# Reading a minibinder's interface with leucine-rich repeat-containing protein 51

The target is leucine-rich repeat-containing protein 51 from Cryptophyceae, possibly just one domain of it. Every structure and outcome described here is a computational prediction, not a measurement.

Target sequence: MEKKDASLARRSSLRRGNSSSALDEQSAHNHQEGQMSPTRPLKTGSASSAHTLMQNPQGPPLDYSFLEIKVIEELREVMPRSGFRKCPPDTIEDPTGLTGPNPLKEEWVKPPRDDLQTQALKLGNNQLTALPPVFHIILREVMDRPRHLSWIDLSFNMLEDVPQVLGSYPGLSVVYLHANRIRKTGDAQVLAELPQLRSLALHGNPCEQTKNYRLIVAGMLGGLRSLDFCAITLIDREKANAFYAGFTKARSSRDSHD

Starting design, an 83-residue minibinder: MKKQKATPEQLKLFKEGLDVLVKTGVMSKEDAEREYEELKESENAHGIINMVALLNAALEELAKKNPRVAEEVKRQDEEAKKQ

Folding the sequences together gives this model.
Amino acid sequence: MEKKDASLARRSSLRRGNSSSALDEQSAHNHQEGQMSPTRPLKTGSASSAHTLMQNPQGPPLDYSFLEIKVIEELREVMPRSGFRKCPPDTIEDPTGLTGPNPLKEEWVKPPRDDLQTQALKLGNNQLTALPPVFHIILREVMDRPRHLSWIDLSFNMLEDVPQVLGSYPGLSVVYLHANRIRKTGDAQVLAELPQLRSLALHGNPCEQTKNYRLIVAGMLGGLRSLDFCAITLIDREKANAFYAGFTKARSSRDSHD
Amino acid sequence: MKKQKATPEQLKLFKEGLDVLVKTGVMSKEDAEREYEELKESENAHGIINMVALLNAALEELAKKNPRVAEEVKRQDEEAKKQ
């Protein structure tokens, strides 16, 4: 009972307010295509229903935004604002080492279909300073197929670097990192290995003040179609590639000369 | 990107890490088996290297906070030295 009351207070937080509206506005600028709006479930009977994802329709995003999360392990202790996390374990160990019922089990919302697959994670508007390797284990507890993660929102946190763990999720097509504390455009290099990445947001970080920021990031990420909710046109792509080739050559010459 | 399956050594290391998580109660047996099969079926050589490294880094991080994980990692490392 008391645990339900504390959990309900965290869930009924006023944090659902105006900041979510601002994020929705930014998403609208980025085109409302299926990859950009994972909350749009795949219609039953679509033309592709004969294959793997066709038998597993996409569930709504796991929304952990506005929950004052400071470390990623806290996802074990709270329910998402919406979306369908995996069933929590029946028991957990308390600080004294005694095993007892997991209070999240009583709050768990069973999905309306048992074949929904979640591929999107919203962690925006929290207090995360890092996304460390344990993220892989935590993601496994809340998602059935974490390796199929395709969309992640880490905006409005306190991240000082682009999390290296993102490089281990080759399905990522959308990554939001805007409004953090990322200082170096070079940190985005981990994202260059993501073959499906089309959309990145990095504005509102200190790294945005780097001269030629857009050319550097677009040149570094050759498959990117959108940066900071603005499309990268073919002409933009050509300029960025030419600039980045010169940029990397100059840096290599200095490093070799030392 | 060049397609390559996981090597037997990569699969062994990954399986050993998953076994630690299962034995210590951090991960269910079903979830560990799914992770293993997905790695085994992958043909993304870079993705395989990254996932094996990520699991190992996560285990090291957990071992600092969870004595059962630390002891099981140590036990497994000692067993591996024997072959």

The binder has four helices. Helix 3 lays L54, A57, A58 and L62 along a largely nonpolar stretch of the target that includes P133, V134, H136 and I137, and L21 reaches that stretch from helix 1. Helix 2 faces the target's positively charged K86, R140, R145 and R147. Elsewhere, the binder's K65 and R68 form salt bridges with the target's E73 and E93, respectively.

Each trial mutates the binder, starting from the running best, which at first is the starting design. Mutations come in pairs, so their separate effects can only be inferred.

## Around the target's P133 and I137

What happens in trial 1, with L21D and E61Q?

The variant scores far below the starting design. Before the mutations, L21 rests against the target's I137, while E61 in helix 3 touches the target's V134 and hydrogen-bonds to its backbone. Afterwards, the model cannot place the binder reliably. Glutamine can still form hydrogen bonds, so the likelier problem is the charged aspartate, which is costly to bury beside an isoleucine.

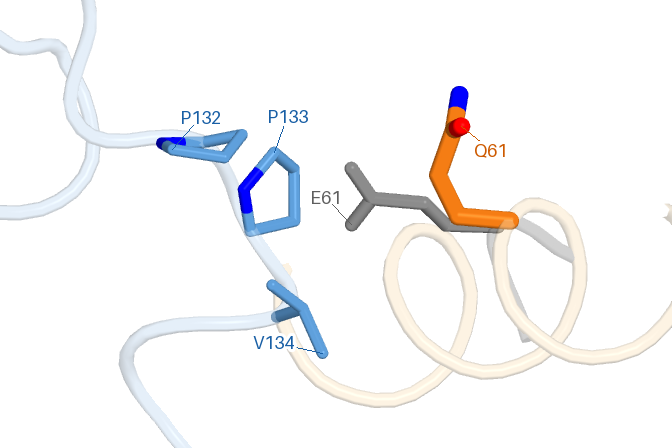
E61Q is shown near the target's P132, P133 and V134, with the old side chain gray, the new one orange and target residues blue. Dashes in these pictures mark polar contacts in a single prediction; the discussion ignores those that don't recur across predictions.

How does trial 2 fare with E38D and A58Y?

By the model, it is much less likely to bind than the running best. E38 in helix 2 originally forms salt bridges with the target's R145 and R147, and A58 nestles against the target's P133 and I137. The variant has no dependable pose. Aspartate keeps the charge but shortens the reach, and a tyrosine ring may be too large for a space occupied by a methyl group.

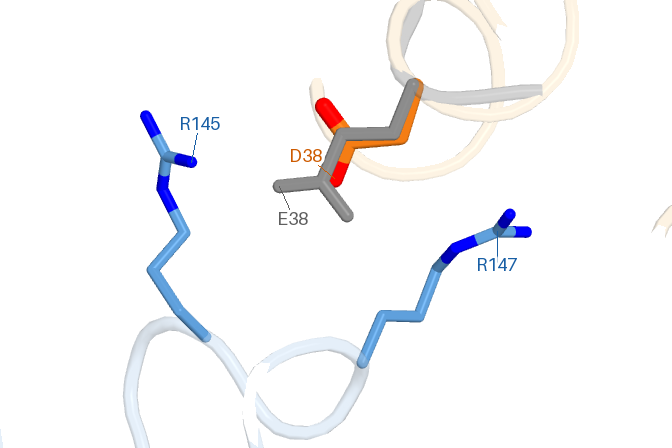
E38D is shown with the target's R145 and R147.

Where do D31Q and L54Y leave trial 3?

They leave it far below the running best. D31 in helix 2 pairs with the target's K86, and L54 fits among the target's P133, H136 and V165. With both replaced, the binder's position becomes uncertain. Glutamine gives up the charge needed for a salt bridge, while tyrosine may crowd a site that accommodates leucine.

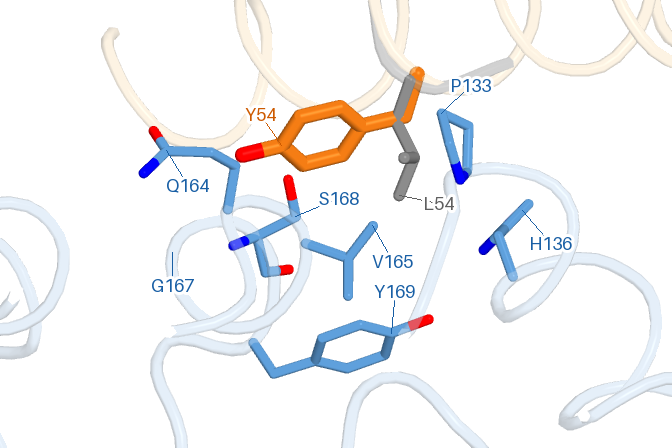
L54Y is shown among target residues including P133, H136, V165 and S168.

What is the effect of R34F and L54I in trial 4?

This pair scores below the running best. R34 in helix 2 sits near a like charge, the target's K86, but also hydrogen-bonds to the backbone of the target's D144. Phenylalanine has neither interaction and only grazes the target's R145. I54 keeps contact with the target's H136 and V165 but loses P133. Isoleucine branches closer to the backbone than leucine, so shape may matter here as well as nonpolar character.

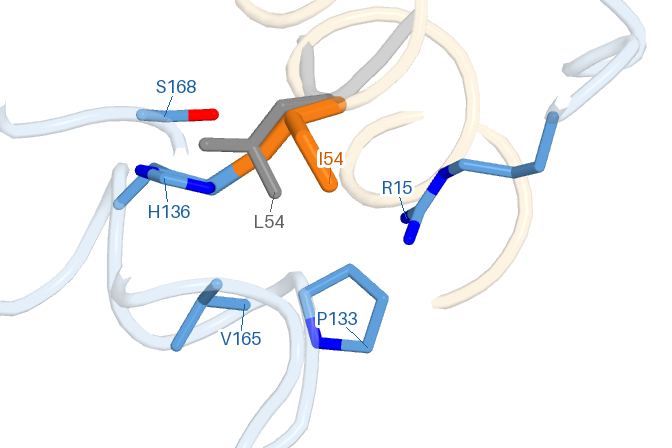
L54I is shown with the target's P133, H136 and V165 among its neighbors.

How do A58S and K74E play out in trial 5?

The model rates the variant less likely to bind than the running best. S58 still touches the target's I137, but trades alanine's nonpolar contact with P133 for a hydrogen bond to that residue's backbone. Position 74 in helix 4 has no lasting target contact in either form. The binder shifts, bringing its L13 against the target's R11 and its E35 into a hydrogen bond with the target's H136. Extra contacts need not mean a better design, and this nonpolar spot may suit a hydroxyl poorly.

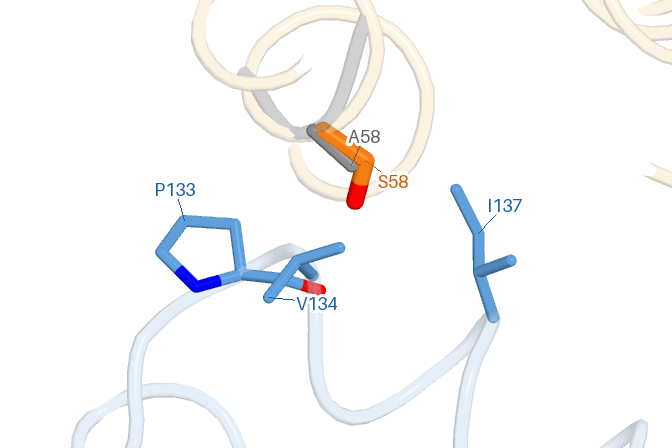
A58S is shown beside the target's P133, V134 and I137.

What comes of R34L and L54K in trial 6?

The result falls far below the running best, and no trustworthy pose emerges. Leucine cannot make the side-chain hydrogen bond that R34 offers the target's D144. Lysine brings a charge to where L54 meets the target's P133, H136 and V165, plausibly a poor exchange in such nonpolar surroundings.

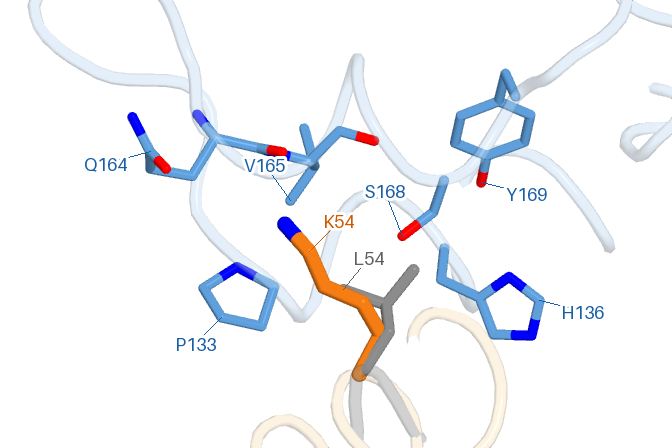
L54K is shown among target residues including P133, H136, V165 and Y169.

## Near the target's R140 and R147

How does trial 7 compare after K2S and G47A?

It scores above the running best and takes its place, so both mutations carry forward. Position 2, in the opening loop, makes no persistent target contact before or after. G47 in helix 3 has none either, whereas A47 brushes the target's R147 and P170. The binder's E35 gains a hydrogen bond with the target's H136, and its E38 gains a salt bridge with the target's R140. Alanine favors helices more than glycine does and may steady helix 3, but the contacts at the mutated positions explain little.

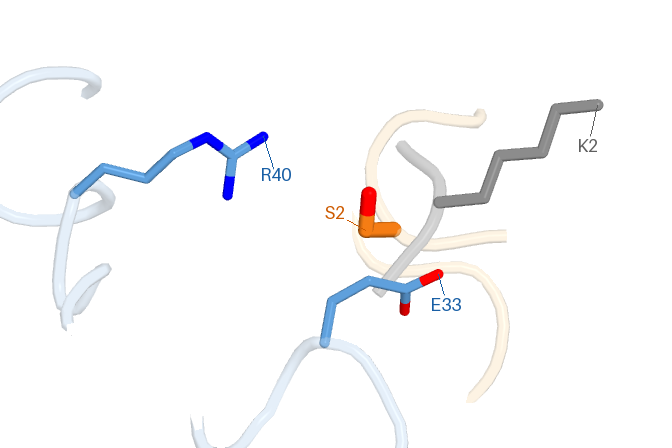
K2S is shown with the target's E33 and R40.

What do E35K and A53Q do in trial 8?

They make the design far less likely to bind, by the model. In the running best, E35 in helix 2 hydrogen-bonds to the target's H136 and pairs with its R140, while A53 in helix 3 just reaches the target's S13. The variant cannot be positioned with confidence. Lysine probably turns attraction to the arginine into repulsion, though the larger glutamine could also interfere.

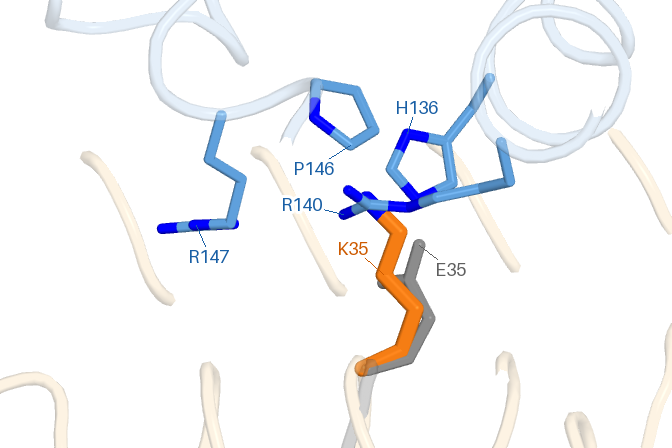
E35K is shown with the target's H136, R140, P146 and R147.

Where does trial 9 land with R34E and N56Q?

It lands far above the running best and replaces it, with both mutations kept. R34 stands close to the target's K86, positive beside positive, whereas E34 forms a salt bridge with the target's R140. In helix 3, N56 lies against the target's R11 and hydrogen-bonds to its backbone, while Q56 only skims it.

Elsewhere, the backbone of the binder's V26 gains a hydrogen bond to the target's R76, and its D77 meets the target's S7. The binder's N50 loses contact with the target's G167, S168 and E193. The charge reversal is the most plausible source of the gain: the earlier phenylalanine and leucine also remove the positive charge, but neither supplies a partner for arginine. Still, no trial separates R34E from N56Q.

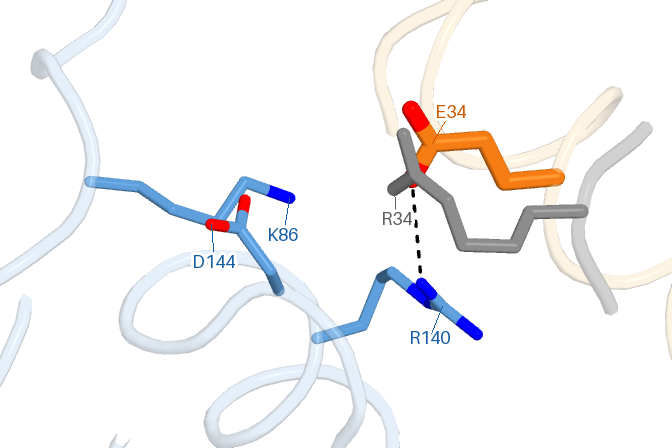
R34E is shown with the target's K86, R140 and D144.

## The interface edges and the central patch

What follows from D31Q and D77F in trial 10?

The variant drops far below the running best. D31 forms a salt bridge with the target's K86 and lies against its R140, but Q31 only brushes them. D77 in helix 4 touches the target's S7 and pairs with its R10 and R11, while F77 holds no stable contact. The binder adopts a different pose, suggesting that one or both aspartates help to orient it.

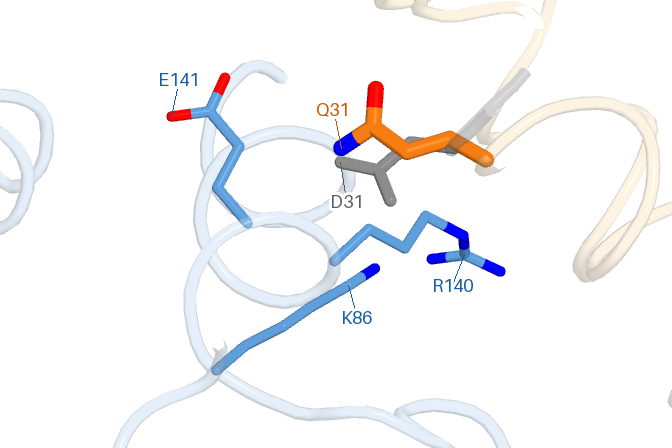
D31Q is shown with the target's K86, R140 and E141.

How does trial 11 turn out with V26I and L54H?

Binding is much less likely than for the running best, according to the model. In the loop after helix 1, I26 keeps the backbone hydrogen bond to the target's R76 but loses valine's contact with the target's I137. H54 hydrogen-bonds to the target's S168 instead of leaning on P133 and H136 as leucine does. The binder's E61 is no longer near the like charge of the target's E73, yet that relief and the new bond apparently cannot offset the lost nonpolar contacts.

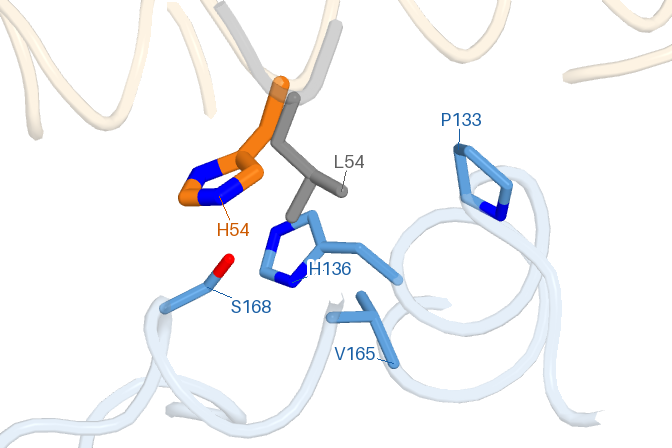
L54H is shown with the target's P133, H136, V165 and S168.

What do E34L and K65G bring in trial 12?

They score below the running best. L34 has only a glancing contact with the target's R140, where glutamate forms a salt bridge. G65 loses lysine's salt bridge to the target's E73 and may loosen helix 3. The binder's A58 gains contact with the target's V134, but its E61 loses the hydrogen bond to that residue's backbone. The result fits a preference for an acid at position 34, although K65G could account for it too.

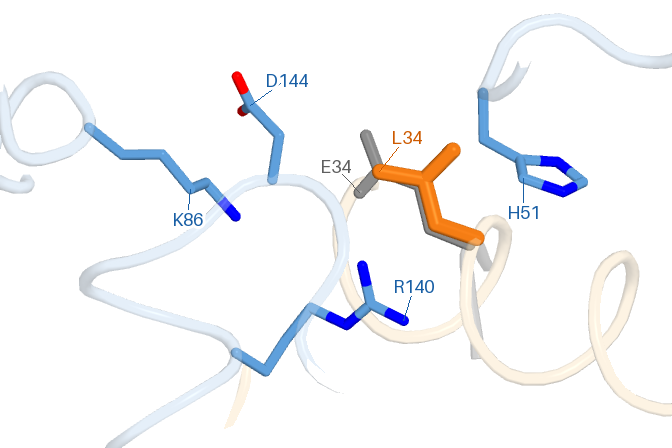
E34L is shown with the target's H51, K86, R140 and D144.

How is trial 13 affected by L39S and K81R?

It scores far below the running best. L39 in helix 2 has no regular target contact, whereas S39 hydrogen-bonds to the target's R147. K81 in helix 4 lightly touches the target's A6 and S7, and R81 loses even that. The pose shifts, separating the binder's E16 from the target's R10 and its E61 from the target's P132 and V134 backbone. The local changes hardly explain so large a drop, but L39 may support the binder's own fold.

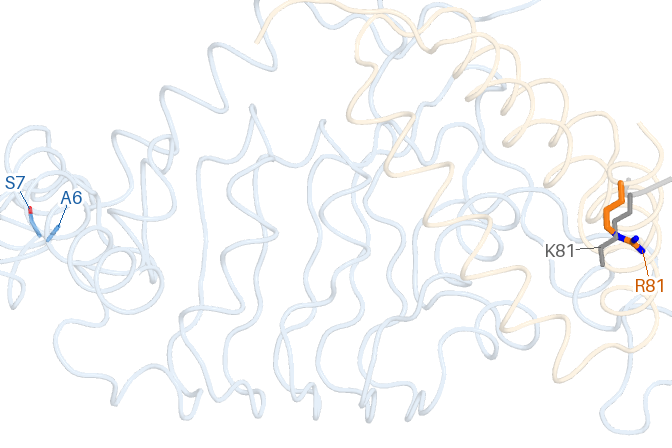
K81R is shown with the target's A6 and S7.

## Facing the target's arginines

What is the outcome of E35N and E60D in trial 14?

The model finds this variant far less likely to bind than the running best. E35 hydrogen-bonds to the target's H136 and forms salt bridges with its R140 and R147, while E60 in helix 3 pairs with the target's R15. After the mutations, the pose is unresolved. Both side chains are shorter and asparagine is also neutral, so reach and charge may both matter.

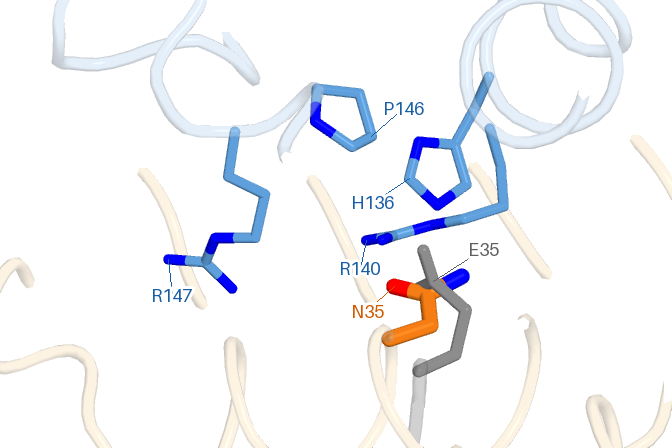
E35N is shown with the target's H136, R140, P146 and R147.

How do Q56R and L59F perform in trial 15?

Together they score far below the running best. Q56 and L59, both in helix 3, each graze the target's R11. Neither replacement keeps a consistent target contact, and the binder sits differently. Such light contacts say little about the cause, but arginine may be repelled by R11, and phenylalanine may disturb how the binder's helices fit together.

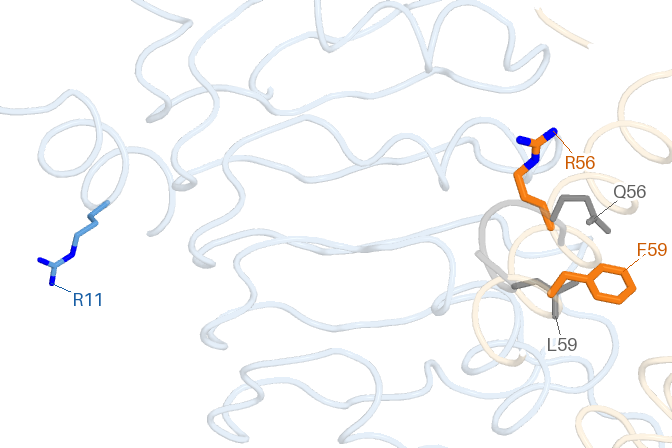
Q56R and L59F are shown with the target's R11.

## The whole interface

The best design overall comes from trial 9. It carries K2S, R34E, G47A and N56Q, scores far above the starting design, and has a confidently predicted interface.

Final sequence: MSKQKATPEQLKLFKEGLDVLVKTGVMSKEDAEEEYEELKESENAHAIINMVALLQAALEELAKKNPRVAEEVKRQDEEAKKQ

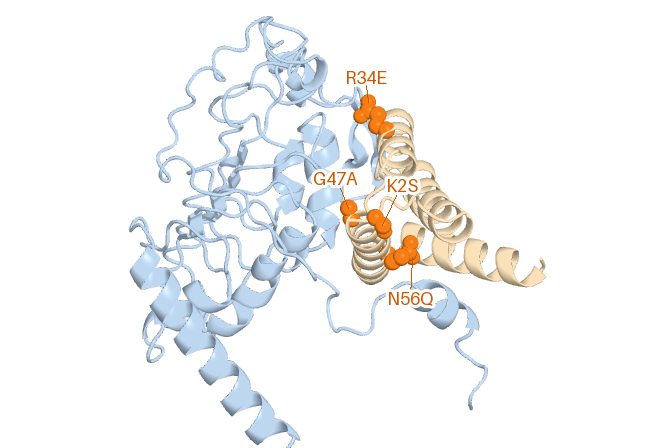
The final complex shows the target in pale blue and the binder in pale orange, with side chains that differ from the start as orange spheres.

The predictions favor a close nonpolar fit around the target's P133, V134, H136 and I137, supplied by the binder's L21, V26, M27, L54, A57, A58 and L62. Leucine at 54 and alanine at 58 appear to suit this patch, since every pair that alters either scores lower.

Around it, they favor complementary charges. The binder's D31, E34, E35 and E38 meet the target's K86, R140 and R147, while its E16, E60 and D77 meet the target's R10, R15 and R11. The binder's K65 and R68 answer the target's acidic E73 and E93. Helix-friendly alanine at binder position 47 also belongs to the favored design.

With the caution that all mutations are tested in pairs, the predictions argue against bulky, polar or charged replacements in the nonpolar patch, against shortening or neutralizing the acids that form salt bridges, and against positive side chains facing the target's arginines and lysine.